# Nanobody swaps against a Bacillus TetR-like protein

A phenylalanine sits midway along a helical stretch of the target, with a serine beside it, a glycine one turn on and several glutamates nearby. It belongs to a TetR-like C-terminal domain-containing protein from Bacillus.

Target sequence: MYIFRFYQHLQEHEEEYQILLKRGRELNIHETVRAFFEESFSMGLEEIAGSKPHPHLVPIDMQQQFVISAYVGTAEWWLRTGRPYSPDFMASSMIHLIEKQ

Starting nanobody: EVQLVESGGRLVRTGGSLRLSCAASGSIDSIINMGWFRQAPGKEREVVALIDTVLHLTWHADFVKGRFTISRDNAKNTVYLQMNSLKPEDTAVYYCAAKKRGSRTLYWGQGTQVTVSS

A model of the two together, with the target as the first chain:
Amino acid sequence: MYIFRFYQHLQEHEEEYQILLKRGRELNIHETVRAFFEESFSMGLEEIAGSKPHPHLVPIDMQQQFVISAYVGTAEWWLRTGRPYSPDFMASSMIHLIEKQ
Amino acid sequence: EVQLVESGGRLVRTGGSLRLSCAASGSIDSIINMGWFRQAPGKEREVVALIDTVLHLTWHADFVKGRFTISRDNAKNTVYLQMNSLKPEDTAVYYCAAKKRGSRTLYWGQGTQVTVSS
Repeated sequence: MYIFRFYQHLQEHEEEYQILLKRGRELNIHETVRAFFEESFSMGLEEIAGSKPHPHLVPIDMQQQFVISAYVGTAEWWLRTGRPYSPDFMASSMIHLIEKQ
Repeated sequence: EVQLVESGGRLVRTGGSLRLSCAASGSIDSIINMGWFRQAPGKEREVVALIDTVLHLTWHADFVKGRFTISRDNAKNTVYLQMNSLKPEDTAVYYCAAKKRGSRTLYWGQGTQVTVSS
């Protein structure tokens, strides 16, 4: 799915991403995450339904930023450490971690 | 074209539990968001819970905090709403909704009635 394709993309273009990491370019990985999940970051059902699912505890935009940061951080770590896990395992692990929140 | 079919609504006693199901069919490969809404008589429809089927992010309205849980079965393209500790104010028609990538069209089911008696 999109998450698996995201890790596949990083693996297939690793040399390019390693150059960006060497320059301290976390921003480019962040842009990759946004490009892969662009429509999932937009207000979907909330905006169309005319309702604001704004909880008192955790706003939806904060939740989205949390997930983006998680993908950026784990992608940087994964690339920096030589990709110790497969794209499949990374995808399933991230889904599991996110679903437990 | 997406079709959503809700099921599981029925009469339950206060404090009871109920699980609603929403089966999606048709052109479902590009569904990116799903959610549960409810509408009580004389009230406006309100969001109950949402799920991002791509990022697996979930959200629940404050009025159901800790009592309702949205979840999804990707293999069956089915979204659930587990409803615990039901109260008479939860009485409503519950609607499933979905959004596809690249579409401004919002798909709605026909609803399932939940009635909570004292």

All structures and outcomes here were computed, and none was measured at the bench. Numbering runs sequentially along each chain, not by an antibody scheme. Every swap was made in the nanobody, on the best design so far, beginning with a design that could not be reliably placed on the target.

## Leucine 57 to isoleucine, arginine 104 to aspartate

These swaps in CDR2 and CDR3 were predicted to be about neutral. The mutant's placement was as uncertain as its parent's, and the starting design stayed.

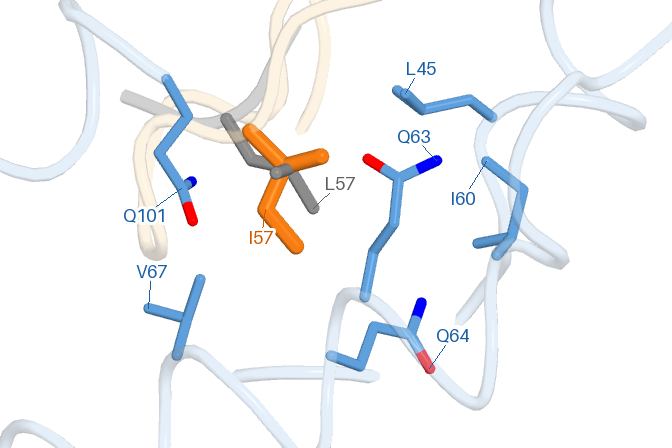
Leucine 57 to isoleucine, with the old side chain gray, the new one orange and target residues including Ile60, Gln63 and Val67 blue. These views use one predicted model apiece and draw its polar contacts as dashes; only those that persist from model to model count as bonds in the text.

## Asparagine 33 to phenylalanine, alanine 97 to phenylalanine, alanine 98 to leucine

With these larger side chains in CDR1 and CDR3, the modelled complex appeared less stable. There was no trustworthy pose to explain why, and the swaps were dropped.

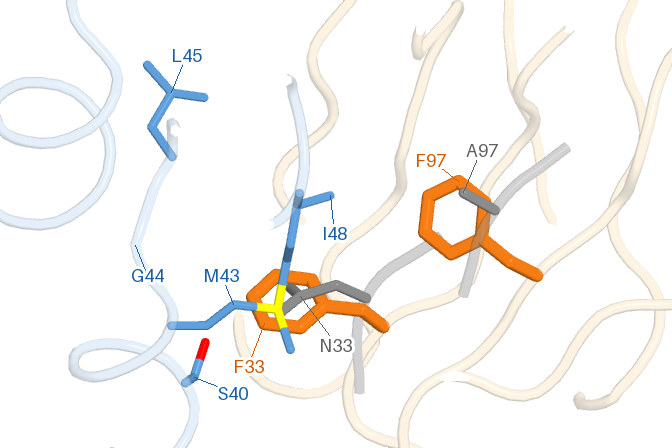
Asparagine 33 and alanine 97, each to phenylalanine, with target Ser40, Met43 and Ile48.

## Leucine 57 to histidine, leucine 106 to proline

This mutant roughly matched the starting design in the predictions. In CDR2, His57 hydrogen-bonded to target Gln63 and lay against Val67, while Pro106 in CDR3 met target Ile48. These contacts brought no clear advantage, and neither swap was kept.

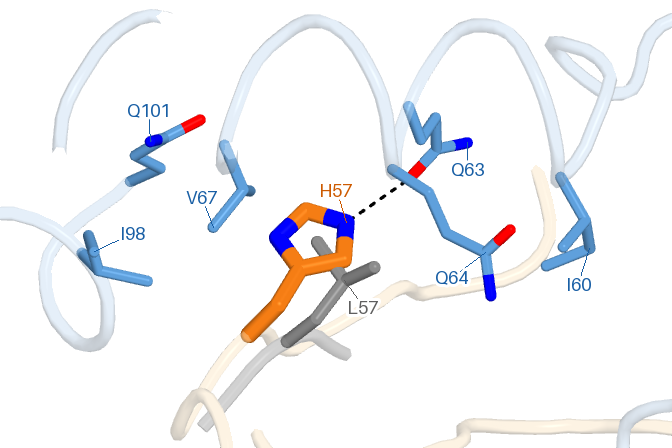
Leucine 57 to histidine, with target Gln63 and Val67.

## Glycine 35 to tyrosine

This CDR1 swap improved predicted binding and was carried forward. Where glycine had offered no side chain, Tyr35 rested against target Glu47 and hydrogen-bonded to it. A ring tipped with a hydroxyl may have given the previously unsettled nanobody an anchor.

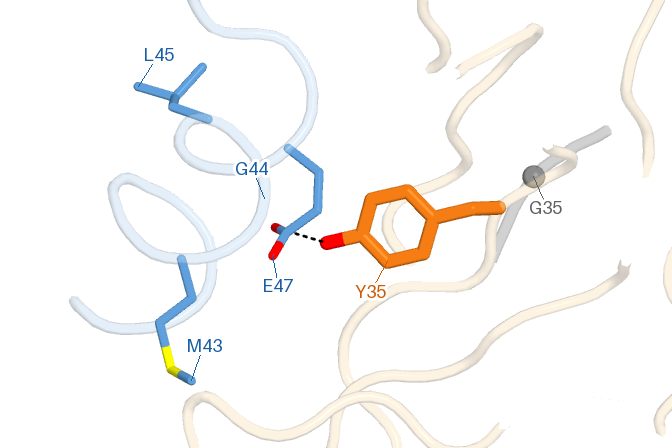
Glycine 35 to tyrosine, with target Gly44 and Glu47.

## Tyrosine 35 to glycine, aspartate 52 to asparagine

This pair was predicted to make a worse binder and was discarded. Tyr35 had bonded to target Glu47, and Asp52 in CDR2 to target Ser40; with both replaced, the pose became uncertain again. Losing the tyrosine could have been enough, so the asparagine's effect remained unclear.

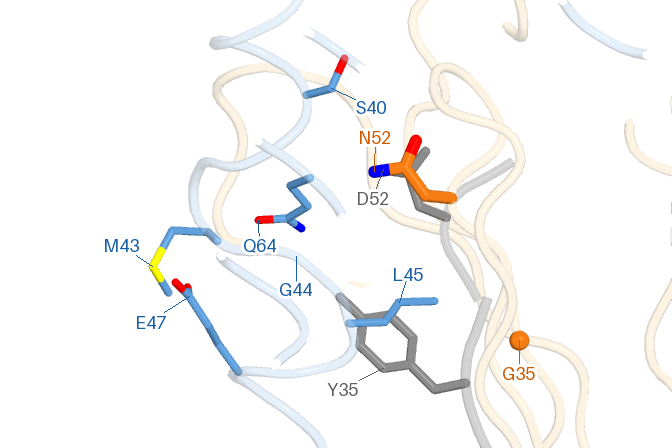
Tyrosine 35 to glycine and aspartate 52 to asparagine, with target Ser40 and Glu47.

## Aspartate 52 to phenylalanine, threonine 53 to leucine, leucine 55 to alanine

Carrying these CDR2 swaps, the modelled complex appeared far more stable than the best design so far. Position 52 traded its hydrogen bond to target Ser40 for a ring lying across Ser40, Phe41, Gly44 and Ile60. A helical glycine leaves room that a flat, nonpolar ring plausibly fills better than a carboxylate.

Leu53 grazed target Tyr2, where threonine had made no lasting contact. Ala55 still met target Phe37 and Phe41 but lacked leucine's reach to Val67. Some contacts elsewhere went, while the CDR1 backbone gained hydrogen bonds to target Tyr2 and Ser40. All three swaps were kept, though none could be credited alone.

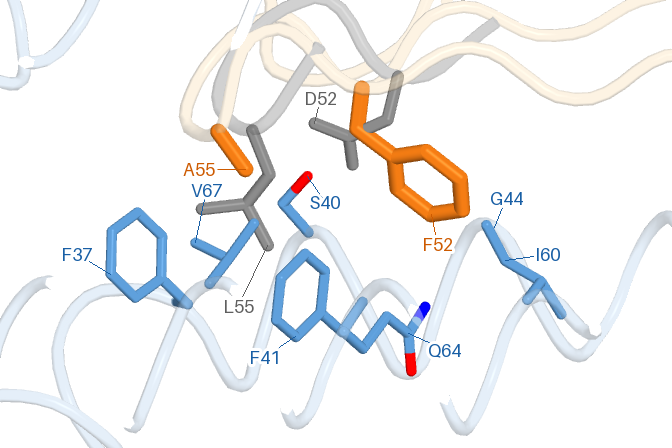
Leucine 55 to alanine and aspartate 52 to phenylalanine, with target Phe37, Phe41, Gly44 and Ile60.

## Aspartate 29 to tryptophan, isoleucine 31 to methionine

This CDR1 mutant outperformed the best design so far in the predictions and replaced it. Trp29 only brushed target Tyr2 and Arg5, losing aspartate's backbone bond to Tyr2, while Met31 retained isoleucine's. The binder's Phe37, Leu50 and Leu53 settled against target Glu47, Ile48 and Tyr2 respectively, as a few other contacts lapsed. The benefit may therefore have been indirect.

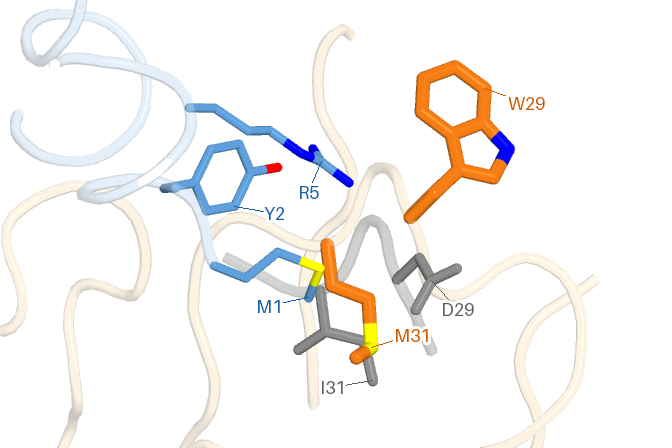
Aspartate 29 to tryptophan and isoleucine 31 to methionine, with target Met1, Tyr2 and Arg5.

## Threonine 58 to leucine, tryptophan 59 to methionine, lysine 99 to isoleucine

These swaps greatly weakened predicted binding and were dropped. In CDR2, position 58 stayed peripheral, but Trp59 had covered target Ile48, Ser51 and Ile60, and methionine reached only Ile60. In CDR3, Ile99 still touched target Met43 but lost lysine's bond to its backbone and the salt bridges to Glu46 and Glu47. Losing either the broad ring or the charge could have been costly.

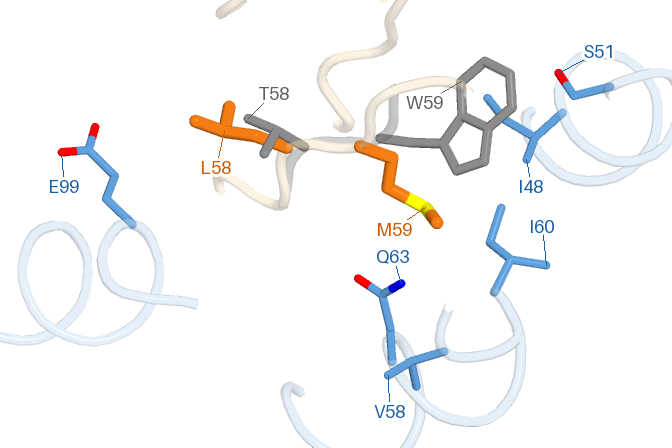
Tryptophan 59 to methionine and threonine 58 to leucine, with target Ile48, Ser51, Ile60 and Gln63.

## Serine 30 to tyrosine, leucine 50 to asparagine

The prediction here was for a much worse binder, with no dependable pose, and neither swap was kept. Ser30 in CDR1 had only skimmed target Tyr2, whereas Leu50 in CDR2 had sat against target Gly44 and Ile48. A polar amide on that nonpolar patch seemed the likelier cause, though it was not tested alone.

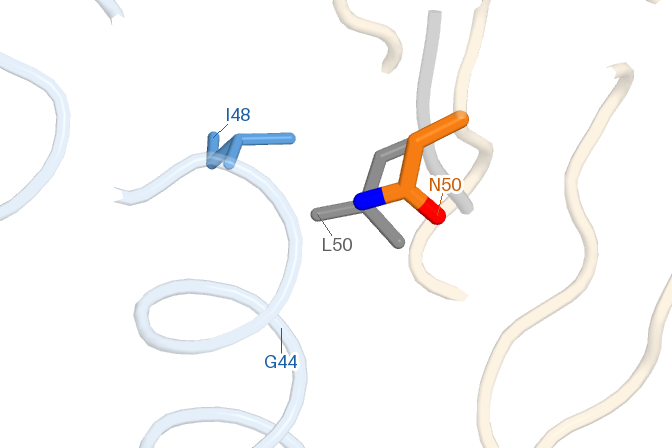
Leucine 50 to asparagine, with target Gly44 and Ile48.

## Tryptophan 29 to aspartate, tyrosine 35 to glycine, alanine 55 to leucine

With these reversions, the modelled complex appeared far less stable, and they were set aside. Positions 29 and 35 no longer held the target, and Leu55 met target Ser40 and Phe41 without alanine's backbone bond to Tyr71. The nanobody shifted, losing CDR1 backbone bonds to target Tyr2 and Ser40.

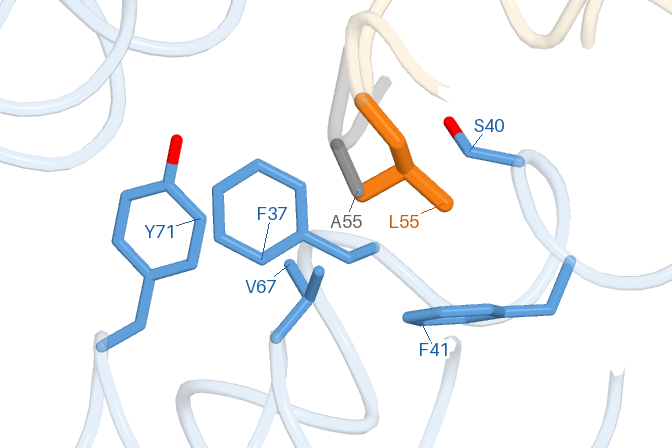
Alanine 55 to leucine, with target Phe37, Ser40, Phe41 and Tyr71.

## Serine 103 to tryptophan

This CDR3 mutant was computed to be about level with the best design so far and was not adopted. Both side chains made only glancing contact with target Met43, so the extra bulk apparently found little to do.

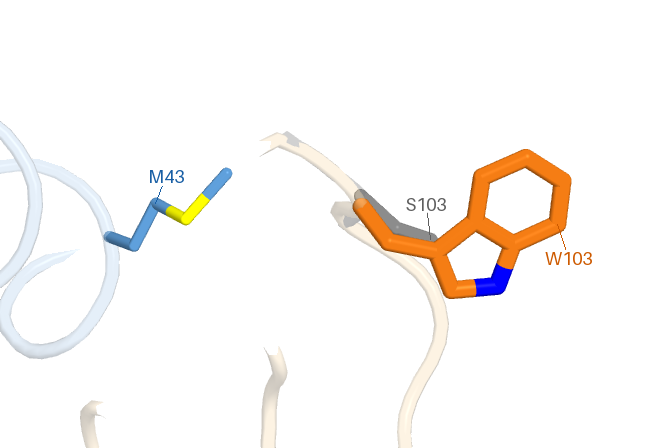
Serine 103 to tryptophan, with target Met43.

## Leucine 50 to aspartate, alanine 55 to threonine, arginine 104 to lysine

This set sharply weakened predicted binding and was discarded. No reliable pose remained. Aspartate, like asparagine earlier, probably suited target Gly44 and Ile48 poorly. But threonine might also have crowded target Phe37 and Phe41, and lysine might not have reproduced arginine's salt bridge to target Glu46.

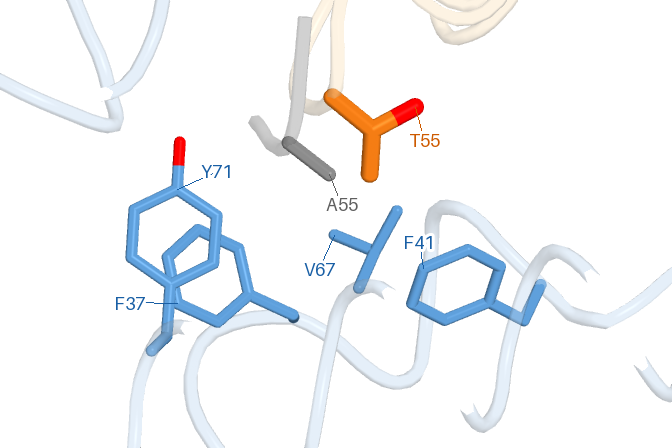
Alanine 55 to threonine, with target Phe37, Phe41 and Tyr71.

## Asparagine 33 to glutamate

This single CDR1 swap was predicted to give a far worse binder and was dropped. Asn33 had hydrogen-bonded to both the backbone and side chain of target Ser40, and with glutamate the placement became uncertain. Glutamate is longer, cannot donate a hydrogen bond and brings negative charge toward an acidic helix, any of which could have mattered.

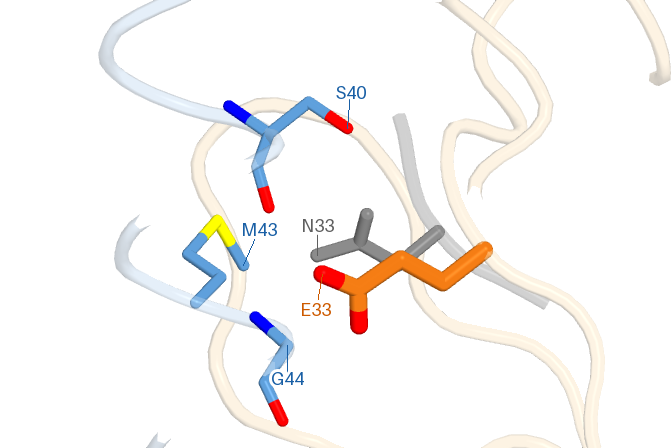
Asparagine 33 to glutamate, with target Ser40, Met43 and Gly44.

## Isoleucine 32 to valine

With this CDR1 side chain one carbon smaller, the modelled complex appeared far less stable, so isoleucine stayed. Valine kept the backbone bond to target Ser40 but touched Met43 instead of Glu39. The binder's Asn33 and Arg101 also lost their close fit against target Ser40 and Glu39, respectively. These modest changes only partly explained so large a drop.

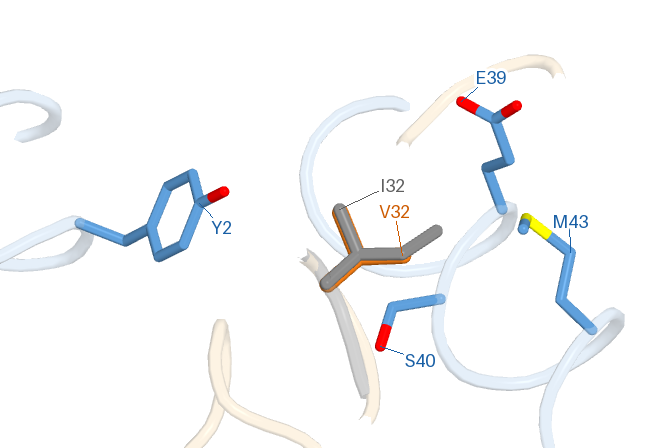
Isoleucine 32 to valine, with target Glu39, Ser40 and Met43.

## Leucine 106 to isoleucine

This CDR3 mutant underperformed the best design so far in the predictions and was not kept. Both isomers lay against target Glu47, but the binder's Arg104 and Lys65 eased off target Glu46 and Leu57, respectively. The same Arg104 contact had gone in the neutral Trp103 mutant, so the cause remained unclear.

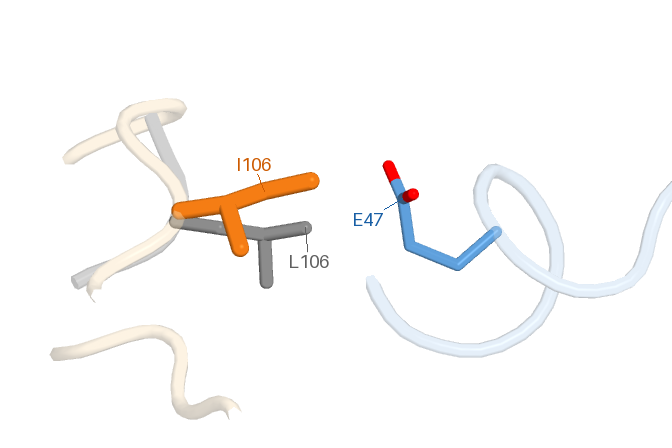
Leucine 106 to isoleucine, with target Glu47.

## Alanine 55 to proline

This CDR2 swap greatly reduced predicted binding and was rejected. Proline lost alanine's contacts with target Phe37 and Phe41 and its backbone bond to Tyr71. The neighbouring Val54 and His56 came away from target Phe36 and Ile95, respectively. Proline restricts the backbone and lacks an amide hydrogen, so it probably distorted the loop.

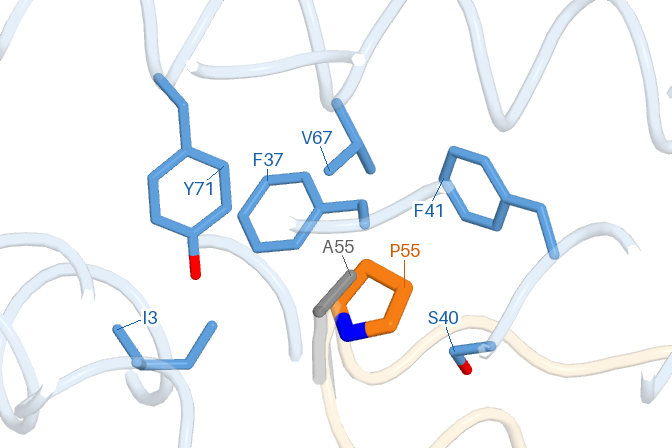
Alanine 55 to proline, with target Phe37, Phe41 and Tyr71.

## Isoleucine 32 to valine, tyrosine 35 to glycine, lysine 99 to arginine

Together these were predicted to make a much worse binder, and none was retained. Val32 lost target Glu39, and Gly35 lost target Glu47. Arg99 kept the bond to the backbone of target Met43 but, despite its charge, formed no salt bridges. Since valine alone had been very damaging, arginine's share could not be judged.

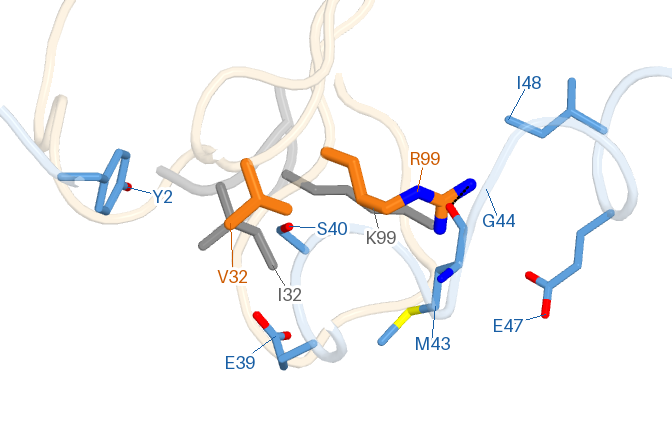
Lysine 99 to arginine and isoleucine 32 to valine, with target Glu39, Ser40, Met43 and Glu47.

## The resulting design and the target's preferences

The best design overall carried glycine 35 to tyrosine, aspartate 52 to phenylalanine, threonine 53 to leucine, leucine 55 to alanine, aspartate 29 to tryptophan and isoleucine 31 to methionine. It was predicted to bind far better than the start, with a confidently modelled interface.

Final nanobody: EVQLVESGGRLVRTGGSLRLSCAASGSIWSMINMYWFRQAPGKEREVVALIFLVAHLTWHADFVKGRFTISRDNAKNTVYLQMNSLKPEDTAVYYCAAKKRGSRTLYWGQGTQVTVSS

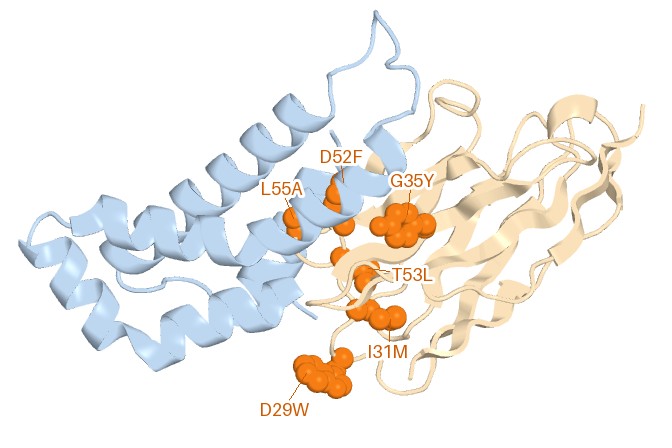
The final complex, with the target pale blue, the binder pale orange and side chains that differ from the start as orange spheres.

The predictions favored a nonpolar CDR2 face, with Leu50, Phe52 and Trp59 covering the target's Phe41, Gly44, Ile48 and Ile60, and a small alanine at 55 against target Phe37 and Phe41. In CDR1, they favored isoleucine at 32 and a neutral amide at 33 around target Ser40, with a tyrosine at 35 reaching target Glu47. In CDR3, the positive Lys99, Arg101 and Arg104 complemented the target's Glu39, Glu46 and Glu47, and leucine was preferred at 106.

Single swaps argued against valine at binder position 32, glutamate at 33, glycine at 35, proline at 55 and isoleucine at 106. Combined swaps suggested, less firmly, avoiding a polar residue at 50, a smaller side chain at 59 or an uncharged one at 99.